# Reading an antibody interface on a DUF5329 domain-containing protein

The target is a DUF5329 domain-containing protein from Duganella.

Target sequence: MRTTNILALSLALAFSTLATTASPALSAELPASSRAEIDTLLNRLGASGCQFSRNGSWYSSADARAHLTKKLNYLLEKKKLDGTEEFIKLGASSSSMSGKPYQVRCGDAQPMASQVWLTNELQAIRTKAAPAK

Starting antibody, heavy-chain and light-chain variable domains, each numbered sequentially from its first residue: VH: DVQLQESGPSLVKPSQTLSLTCSVTGDSVTSRGRSWIRKFPGNRLEYMGYVNPEGFTFYNPSLKSRISITRDTSKNQYYLDLNSVTTEDTATYYCANGSGKYWGQGTLVTVSA VL: DIVLTQSPATLSVTPGNSVSLSCRASQSIGNGLHWYQQKSHESPRLLIKAASTRVSGIPSRFSGSGSGTDFTLSINSVETEDFGMYFCQQTYNVLRTFGGGTKLEIK

Structure prediction before any mutation:
């Protein structure tokens, strides 16, 4: 690895400048695989053609994607995410202001909770990403 | 009492455009999503496309850019246009509500030289 | 693309007996599944919506169950009027898809 754990390594600090000492201190940061999953979820949501409700009003899939992207950026800035499931729970399941659950309606189907819909989409993403042997 | 009824030609030549009309009574054409479905010989059903109440259209990728669904609120109708047809487009065509509760009677369209 | 696989393709039954028809989805679709009956020269008739909700006017011998990927239509005490084609349809996506159908025929 080019970078090494600063703590295992004070030692593994052969990186050159005092500012480059590395560690696995990024354990609180969102893993790259989770970030890729969240980006894929937002793309699928935006392309779904479904309607999304918050606070009693229904919004297009494009508006919903924009809203959830703002929530993602907020949660990343505050370092409150450690995984995709936590993004679904904290950012996409209910309004932080009203506490009311977000809902999804696809065509003329009955609405379902956004958390359920996103969890199903995540399962689909993970099934297609299953490693080939 | 909601009713849907397909109308249009029963015979279309290859390479032409198939154009069908769905007349809606008992409901506004914009109050619900509207769909076109076809049944091929051999009992295979294919969902062709959907237009939502706001007028956004969603098309089956297998039809690519050949399909167009439009509405006319003054006539309370919606339409299917399918371009560049081949004999493989021979089917019974249905219009239906997005809920699946209300269907037209179906119209057989044969694509033949 | 959500693929629905129906089995069996044909089911032969003596009237009065009970049957179960299977529909499997290629991904989880929650309860987003409809069941239709289609007899010769008729339009599809919606029997069950949302996996398990019987549509008004459908006889109580029809019932639906399942969620996620595995769904079942059950017909208790099949009557002669029940013979025909049965299709599942996923309603999870705006662009619906249908299963290949099960033909219910007299044994």
């Amino acid at each position: 690895m080019r970078t090494t754990n600063i703590l295992a390594l004070s030692l593994a600090l052969a990186f050159s400048t005092l500012a480059t000492t590395a560690s696995p201190a990024l354990s609180a940061e969102l893993p790259a695989s989770s970030r890729a999953e969240i980006d894929t979820l937002l793309n699928r949501l935006g392309a779904s053609g479904c309607q999304f409700s918050r606070n009693g009003s229904w919004y297009s899939s494009a508006d919903a994607r924009a809203h959830l992207t703002k929530k993602l950026n907020y949660l990343l800035e505050k370092k409150k995410l450690d995984g995709t499931e936590e993004f679904i729970k904290l950012g996409a399941s209910s309004s932080s202001m009203s506490g009311k659950p977000y809902q999804v309606r696809c065509g003329d189907a009955q609405p379902m909770a956004s958390q359920v819909w996103l969890t199903n989409e995540l399962q689909a993403i993970r099934t297609k990403a299953a490693p080939a042997k | 009492d909601v009713q849907l009824q397909e109308s249009g030609p029963s015979l279309v030549k290859p390479s032409q455009t198939l154009s069908l009309t769905c007349s809606v009574t008992g409901d506004s054409v914009t109050s619900r999503g509207r769909s076109w479905i076809r049944k091929f010989p051999g009992n295979r059903l294919e969902y062709m496309g959907y237009v939502n109440p706001e007028g956004f259209t969603f098309y089956n990728p297998s039809l690519k850019s050949r399909i167009s669904i439009t509405r006319d609120t003054s006539k309370n109708q919606y339409y299917l246009d399918l371009n560049s047809v081949t004999t493989e487009d021979t089917a019974t065509y249905y219009c239906a509500n997005g809920s699946g509760k209300y269907w037209g009677q179906g119209t057989l369209v044969t694509v033949s030289a | 693309d959500i693929v629905l696989t129906q089995s069996p393709a044909t089911l032969s039954v003596t009237p009065g007996n009970s049957v179960s028809l299977s529909c499997r989805a290629s991904q989880s679709i929650g309860n987003g599944l409809h069941w239709y009956q289609q007899k010769s020269h008729e339009s599809p008739r919606l029997l069950i919506k949302a996996a398990s909700t019987r549509v008004s006017g459908i006889p109580s011998r029809f019932s639906g169950s399942g969620s996620g990927t595995d769904f079942t239509l059950s017909i208790n005490s099949v009557e002669t009027e029940d013979f025909g084609m049965y299709f599942c349809q996923q309603t999870y996506n705006v662009l619906r898809t249908f299963g290949g159908g099960t033909k219910l025929e007299i044994k």

Every structure and binding effect described here is a computed prediction, and none has been measured.

## The tip of light-chain CDR3

The first design carries one mutation, light-chain Val94 to Tyr. It is likely to disfavor complex formation, and by a large predicted margin. In the starting model, Val94 sits in CDR3 and packs against target residues Gly49, Cys50 and Cys106. With Tyr in its place, the model gives no reliable placement for the variant, so the new contacts cannot be read. A plausible reason is bulk: Tyr is much larger than Val and may not fit where Val did. The starting antibody remains the running best.

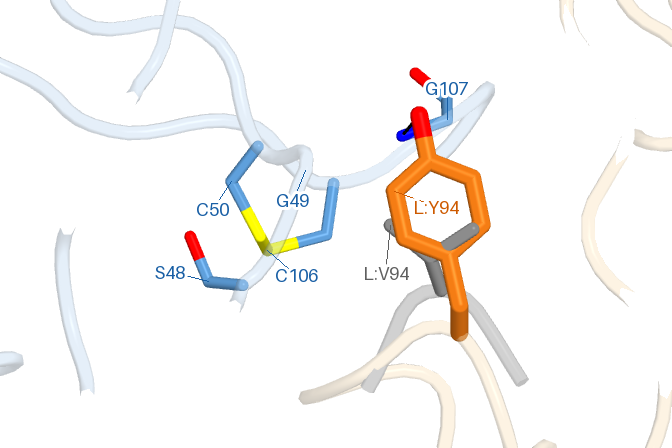
Close-up of light-chain Val94 to Tyr, with the old side chain in gray, the new one in orange and target residues Ser48, Gly49, Cys50, Cys106 and Gly107 in blue. Each close-up shows one of several predicted models, with close polar atoms joined by dashes; only those that persist from model to model count as bonds in the text.

The next design changes the same residue differently: light-chain Val94 to Met. This variant is predicted to engage the target more strongly than the running best does. Met94 keeps the packing on target Gly49, Cys50 and Cys106 and extends it to Gly107. Met is longer and more flexible than Val while staying nonpolar, which probably lets it cover more of this surface. Met94 is carried forward in the new running best.

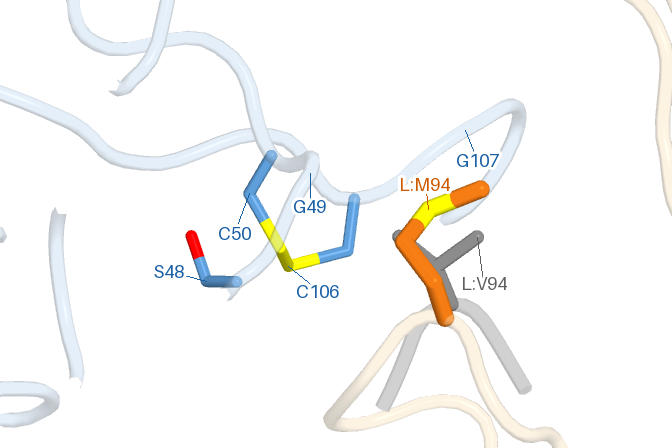
Close-up of light-chain Val94 to Met, with target residues Ser48, Gly49, Cys50, Cys106 and Gly107.

## Light-chain CDR1

Here the mutation is light-chain Gly30 to Phe. Benchmarked against the running best, the variant ranks higher for predicted binding. Gly30 has no side chain beyond a hydrogen, and it makes only marginal contact with target Met112 and Asn120. Phe30 packs on both and also reaches Val116. The likely benefit is a broad nonpolar ring set against a patch that includes two nonpolar side chains, Met112 and Val116.

Neighboring contacts rearrange as well. Light-chain Ser28 gives up its side-chain hydrogen bond to target Asn120, along with its packing there, but bonds to the same residue through its backbone. Light-chain Gln27 gains a hydrogen bond to target Arg44, and the backbone of heavy-chain Ser99 gains one to Asp108. Light-chain Tyr92 loses its bond to the backbone of Trp117. Phe30 joins Met94 in the running best.

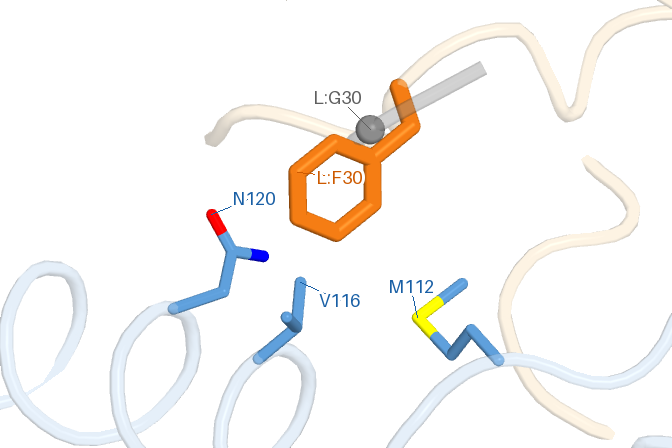
Close-up of light-chain Gly30 to Phe, with target residues Met112, Val116 and Asn120.

## Light-chain CDR2 and heavy-chain CDR1

The next design carries light-chain Val55 to Leu, in CDR2. The mutation is expected to leave affinity for the target about where it was. Neither Val55 nor Leu55 makes a steady contact with the target. Exchanging one modest nonpolar side chain for another away from the interface gives little reason to expect a change. The running best stays as it was.

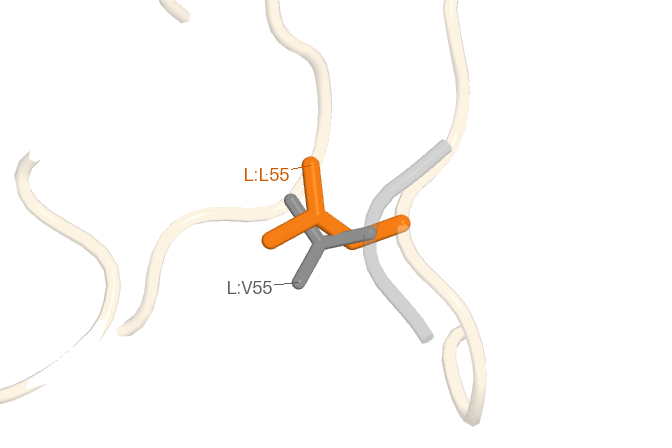
Close-up of light-chain Val55 to Leu, where no target residue is close enough to be drawn.

In heavy-chain CDR1, the mutation is Val29 to Ile. Against the target, this form is predicted to perform about on a par with the running best. Residue 29 has no steady target contact before or after the change, and Ile is simply a slightly larger nonpolar side chain than Val. The mutation is not carried forward.

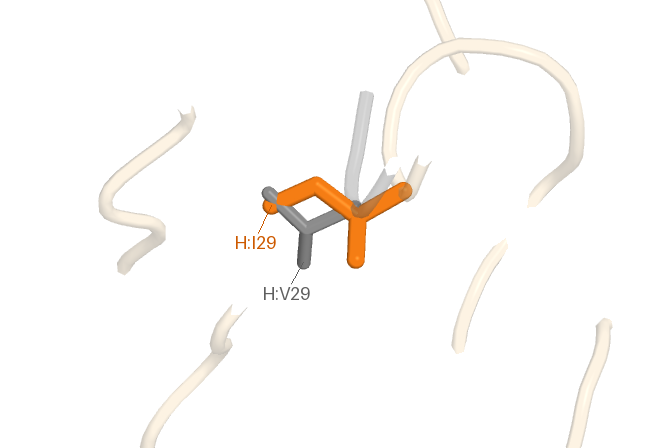
Close-up of heavy-chain Val29 to Ile, where no target residue is close enough to be drawn.

## Light-chain and heavy-chain CDR3

Two mutations arrive together in light-chain CDR3: Thr91 to Ile and Met94 to Pro. The predicted verdict on this variant is strongly destabilizing for binding. Residue 91 changes little, since both Thr and Ile only graze target Cys106 and Ala109. At position 94, Met shares a backbone-to-backbone hydrogen bond with target Ser48 and packs on Gly49, Cys50, Cys106 and Gly107. Pro packs on Ser48, Gly49, Cys50 and Cys106, but the backbone bond is gone and so is the contact with Gly107.

Light-chain Arg96 also loses its hydrogen bond to the backbone of Cys106. On the heavy chain, Tyr50 gains a bond to the backbone of Gly107 and Phe56 packs on Gln51, yet these gains do not rescue the prediction. Proline's rigid ring may disturb the loop, though the paired design cannot prove which mutation is responsible. The running best keeps Thr91 and Met94.

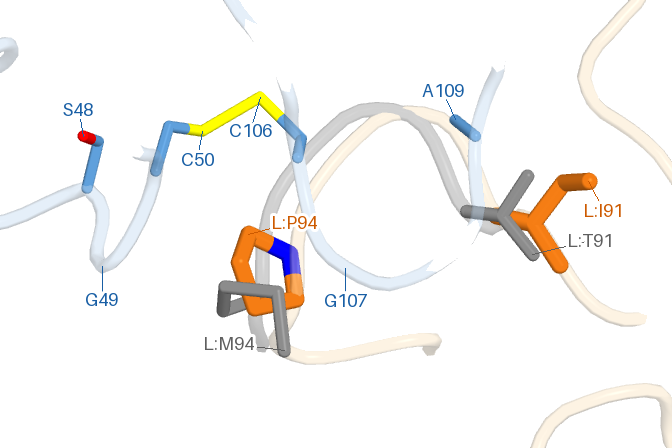
Close-up of light-chain Thr91 to Ile and Met94 to Pro, with target residues Ser48, Gly49, Cys50, Cys106, Gly107 and Ala109.

The next design moves to heavy-chain CDR3, with Lys101 to Ser. It likely leaves complex formation unaffected. Lys101 has no steady contact with the target, and neither does Ser101. Removing a long, positively charged side chain therefore appears to cost no direct interaction. The running best is unchanged.

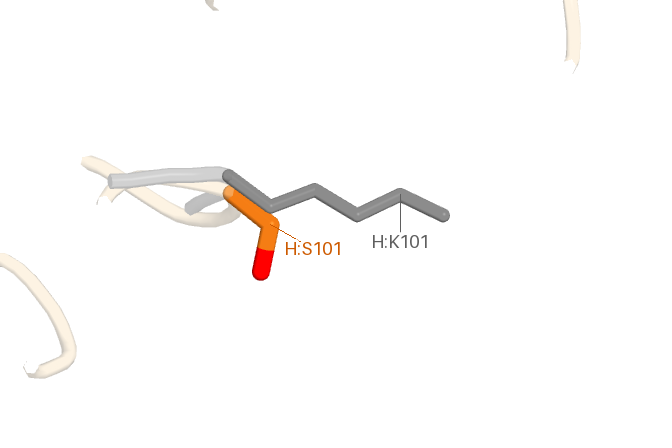
Close-up of heavy-chain Lys101 to Ser, where no target residue is close enough to be drawn.

## Light-chain CDR1 and the base of CDR3

This design pairs light-chain Ser28 to Thr with light-chain Arg96 to Tyr. The double variant is predicted to engage the target far less strongly than the running best does. Thr28 keeps the backbone hydrogen bond to target Asn120 and adds packing on it, so that site looks intact. Arg96 normally hydrogen-bonds through its side chain to the backbone of Cys106. Tyr96 loses that bond and only skims Cys106, Gly107 and Asp108.

The modelled pose also shifts, and light-chain Tyr92 no longer packs on Met112. The lost Arg96 bond is a reasonable suspect, but the two mutations were not separated here. Neither is carried forward.

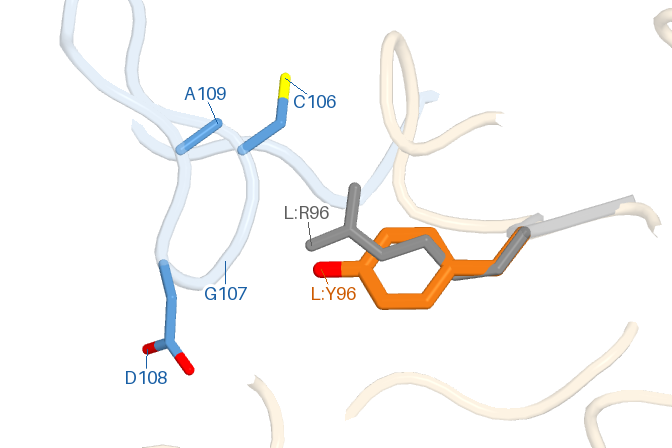
Close-up of light-chain Arg96 to Tyr, with target residues Cys106, Gly107, Asp108 and Ala109.

Now light-chain Arg96 changes alone, to Asn. Benchmarked against the running best, the variant ranks lower for predicted binding. Arg96's bond to the backbone of Cys106 disappears, and Asn96 makes no steady target contact at all. Light-chain Ser28 does gain a side-chain hydrogen bond to Asn120, without making up the predicted loss. Asn is polar but much shorter than Arg, so it probably cannot reach the same partner. Arg96 stays in the running best.

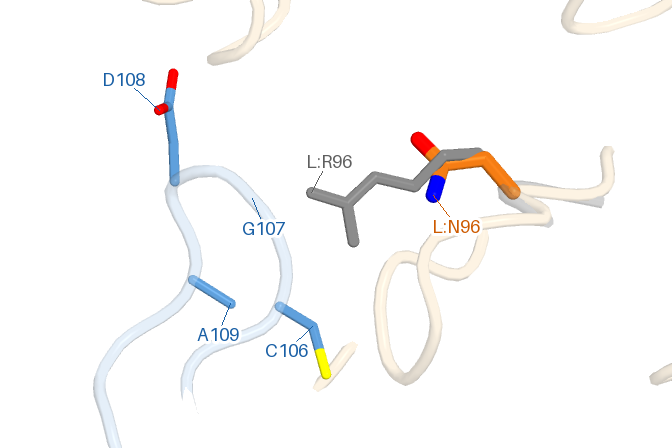
Close-up of light-chain Arg96 to Asn, with target residues Cys106, Gly107, Asp108 and Ala109.

## Heavy-chain CDR2 with light-chain CDR1

The next pair spans both chains: heavy-chain Tyr50 to Val and light-chain Phe30 to Asp. Together they are expected to lower affinity for the target sharply. In the running best, Tyr50 packs on target Gly107, while Phe30 packs on Met112, Val116 and Asn120. The variant has no dependable modelled placement, so its own contacts cannot be compared. One likely problem is Asp30, which would put a small, negatively charged group where an aromatic ring covered nonpolar side chains. The smaller Val50 may contribute too, and the shares cannot be divided. Both original residues are retained.

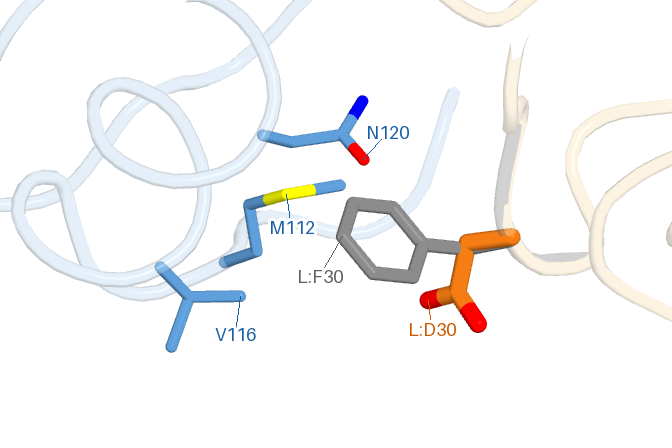
Close-up of light-chain Phe30 to Asp, with the variant laid onto the earlier design's pose and target residues Met112, Val116 and Asn120 drawn.

## Light-chain CDR3 and CDR1 revisited

Light-chain Arg96 to Met is the only mutation in this design. Against the target, the Met form is predicted to perform far worse than the running best. The bond to the backbone of Cys106 is lost, and the antibody settles in a different pose, where Met96 packs on target Met97. Met is long but uncharged and nonpolar, so it probably cannot replace Arg's polar interaction. Arg96 remains.

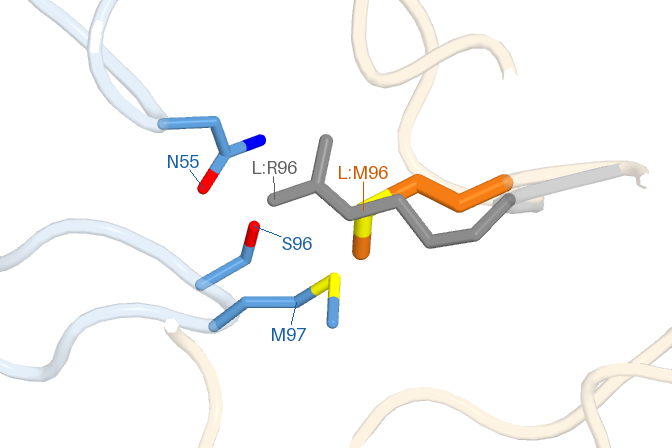
Close-up of light-chain Arg96 to Met, with the old binder laid onto the new pose and target residues Asn55, Ser96 and Met97 drawn.

Another light-chain pair follows: Phe30 to Ile and Met94 to Thr. The predicted verdict is destabilizing for binding. Ile30 still packs on target Met112 and Asn120 but loses Val116. Thr94 forms side-chain hydrogen bonds to the backbones of Ser48 and Gly49, but its packing shrinks to Gly49 alone, and Met94's backbone bond with Ser48 is no longer seen. Light-chain Ser28 gains a side-chain bond to Asn120. The likely cost is lost nonpolar coverage, to which both smaller side chains could contribute. The running best keeps Phe30 and Met94.

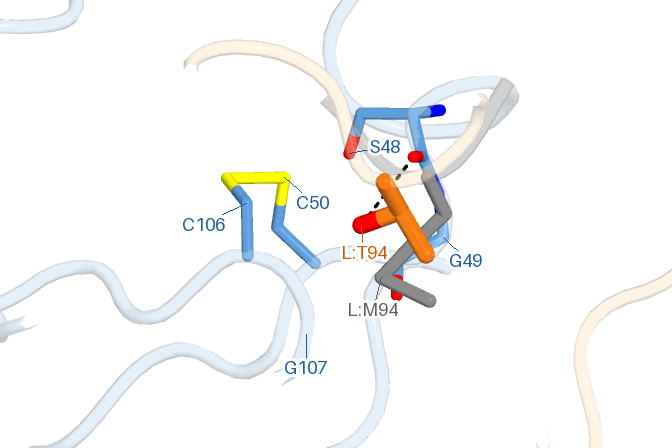
Close-up of light-chain Met94 to Thr, with target residues Ser48, Gly49, Cys50, Cys106 and Gly107.

The next design combines light-chain Phe30 to Glu with light-chain Arg96 to Ser. It likely disfavors complex formation, again by a large predicted margin. What is at stake is Phe30's packing on Met112, Val116 and Asn120 and Arg96's bond to the backbone of Cys106. No trustworthy pose emerges for the variant, so replacement contacts cannot be described. A negative charge at 30 and a short side chain at 96 both look poorly suited, but their effects are not separated. Neither mutation is kept.

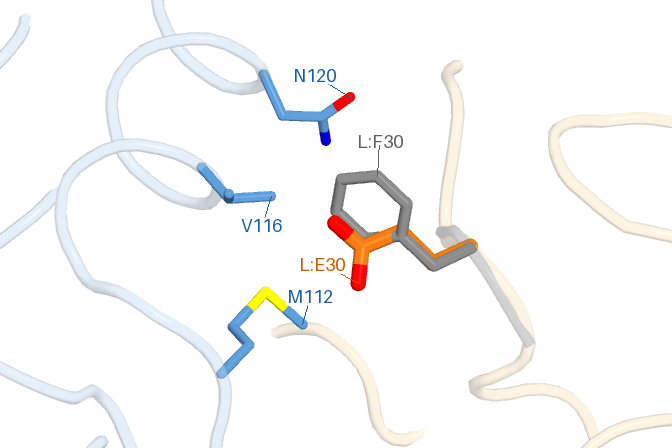
Close-up of light-chain Phe30 to Glu, with the variant laid onto the earlier design's pose and target residues Met112, Val116 and Asn120 drawn.

## The middle of light-chain CDR3

This design joins light-chain Thr91 to Ile with light-chain Leu95 to His. The variant is predicted to engage the target more strongly than the running best does. Ile91, like Thr91, only grazes target Cys106 and Ala109. Leu95 has no steady contact, whereas His95 hydrogen-bonds through its side chain to the backbone of Ala47.

On the heavy chain, Asn52 gains a hydrogen bond to target Gln51, and Phe56 packs on Gln51. Light-chain Tyr92 loses its packing on Met112. His95's polar ring offers a plausible source of the gain, but the pair was not split, so the credit remains shared. Both mutations enter the running best.

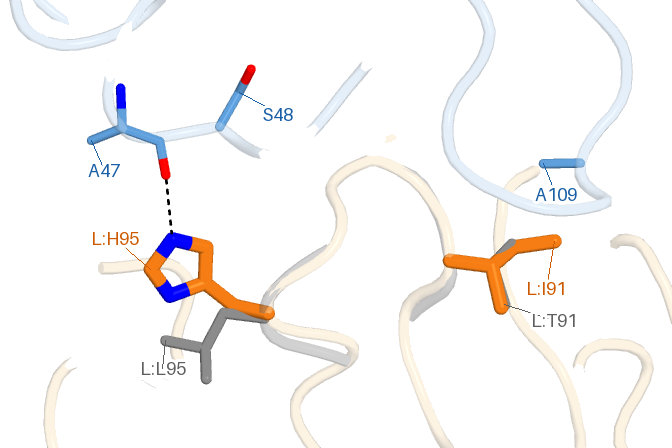
Close-up of light-chain Thr91 to Ile and Leu95 to His, with target residues Ala47, Ser48 and Ala109.

## The final antibody

The overall best design combines light-chain Met94, Phe30, Ile91 and His95, and is predicted to bind far better than the starting antibody.

Final antibody sequence: VH: DVQLQESGPSLVKPSQTLSLTCSVTGDSVTSRGRSWIRKFPGNRLEYMGYVNPEGFTFYNPSLKSRISITRDTSKNQYYLDLNSVTTEDTATYYCANGSGKYWGQGTLVTVSA VL: DIVLTQSPATLSVTPGNSVSLSCRASQSIFNGLHWYQQKSHESPRLLIKAASTRVSGIPSRFSGSGSGTDFTLSINSVETEDFGMYFCQQIYNMHRTFGGGTKLEIK

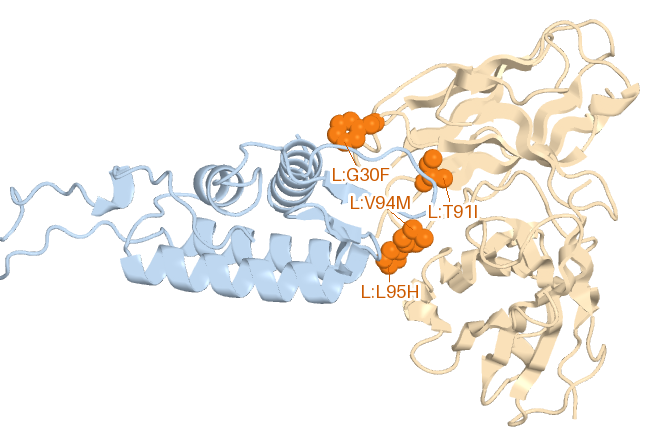
The whole final complex, with the target in pale blue, the antibody in pale orange and the side chains that differ from the start shown as orange spheres.

## What this target wants from a binder

The predictions favor a broad nonpolar side chain at light-chain 30, facing target Met112 and Val116. Phe improves on Gly there. Designs with Ile, Asp or Glu all fare worse, though each carries a second mutation. Negative charge at this position is best avoided.

At light-chain 94, a flexible, nonpolar side chain is favored against Gly49, Cys50, Cys106 and Gly107. Met improves on Val, while Tyr alone is strongly disfavored. Pro and Thr also appear in weaker designs, but only alongside other mutations.

Light-chain 96 favors Arg, which is long and polar enough to bond with the backbone of Cys106. Asn and Met each fail to replace it when tested alone, and the paired designs with Tyr or Ser agree. At light-chain 95, His is promising for its bond to Ala47, with the caveat that Ile91 came with it.

Heavy-chain Tyr50, Asn52, Phe56 and Phe58 line the other side of the modelled interface, contacting Gly107, Asp108, Gln51, Ser60 and Gly49. Of these, only Tyr50 was mutated, and never alone, so keeping them is a cautious choice. Light-chain 55 and heavy-chain 29 and 101 touch nothing steadily, and the changes tried there offer no clear predicted gain.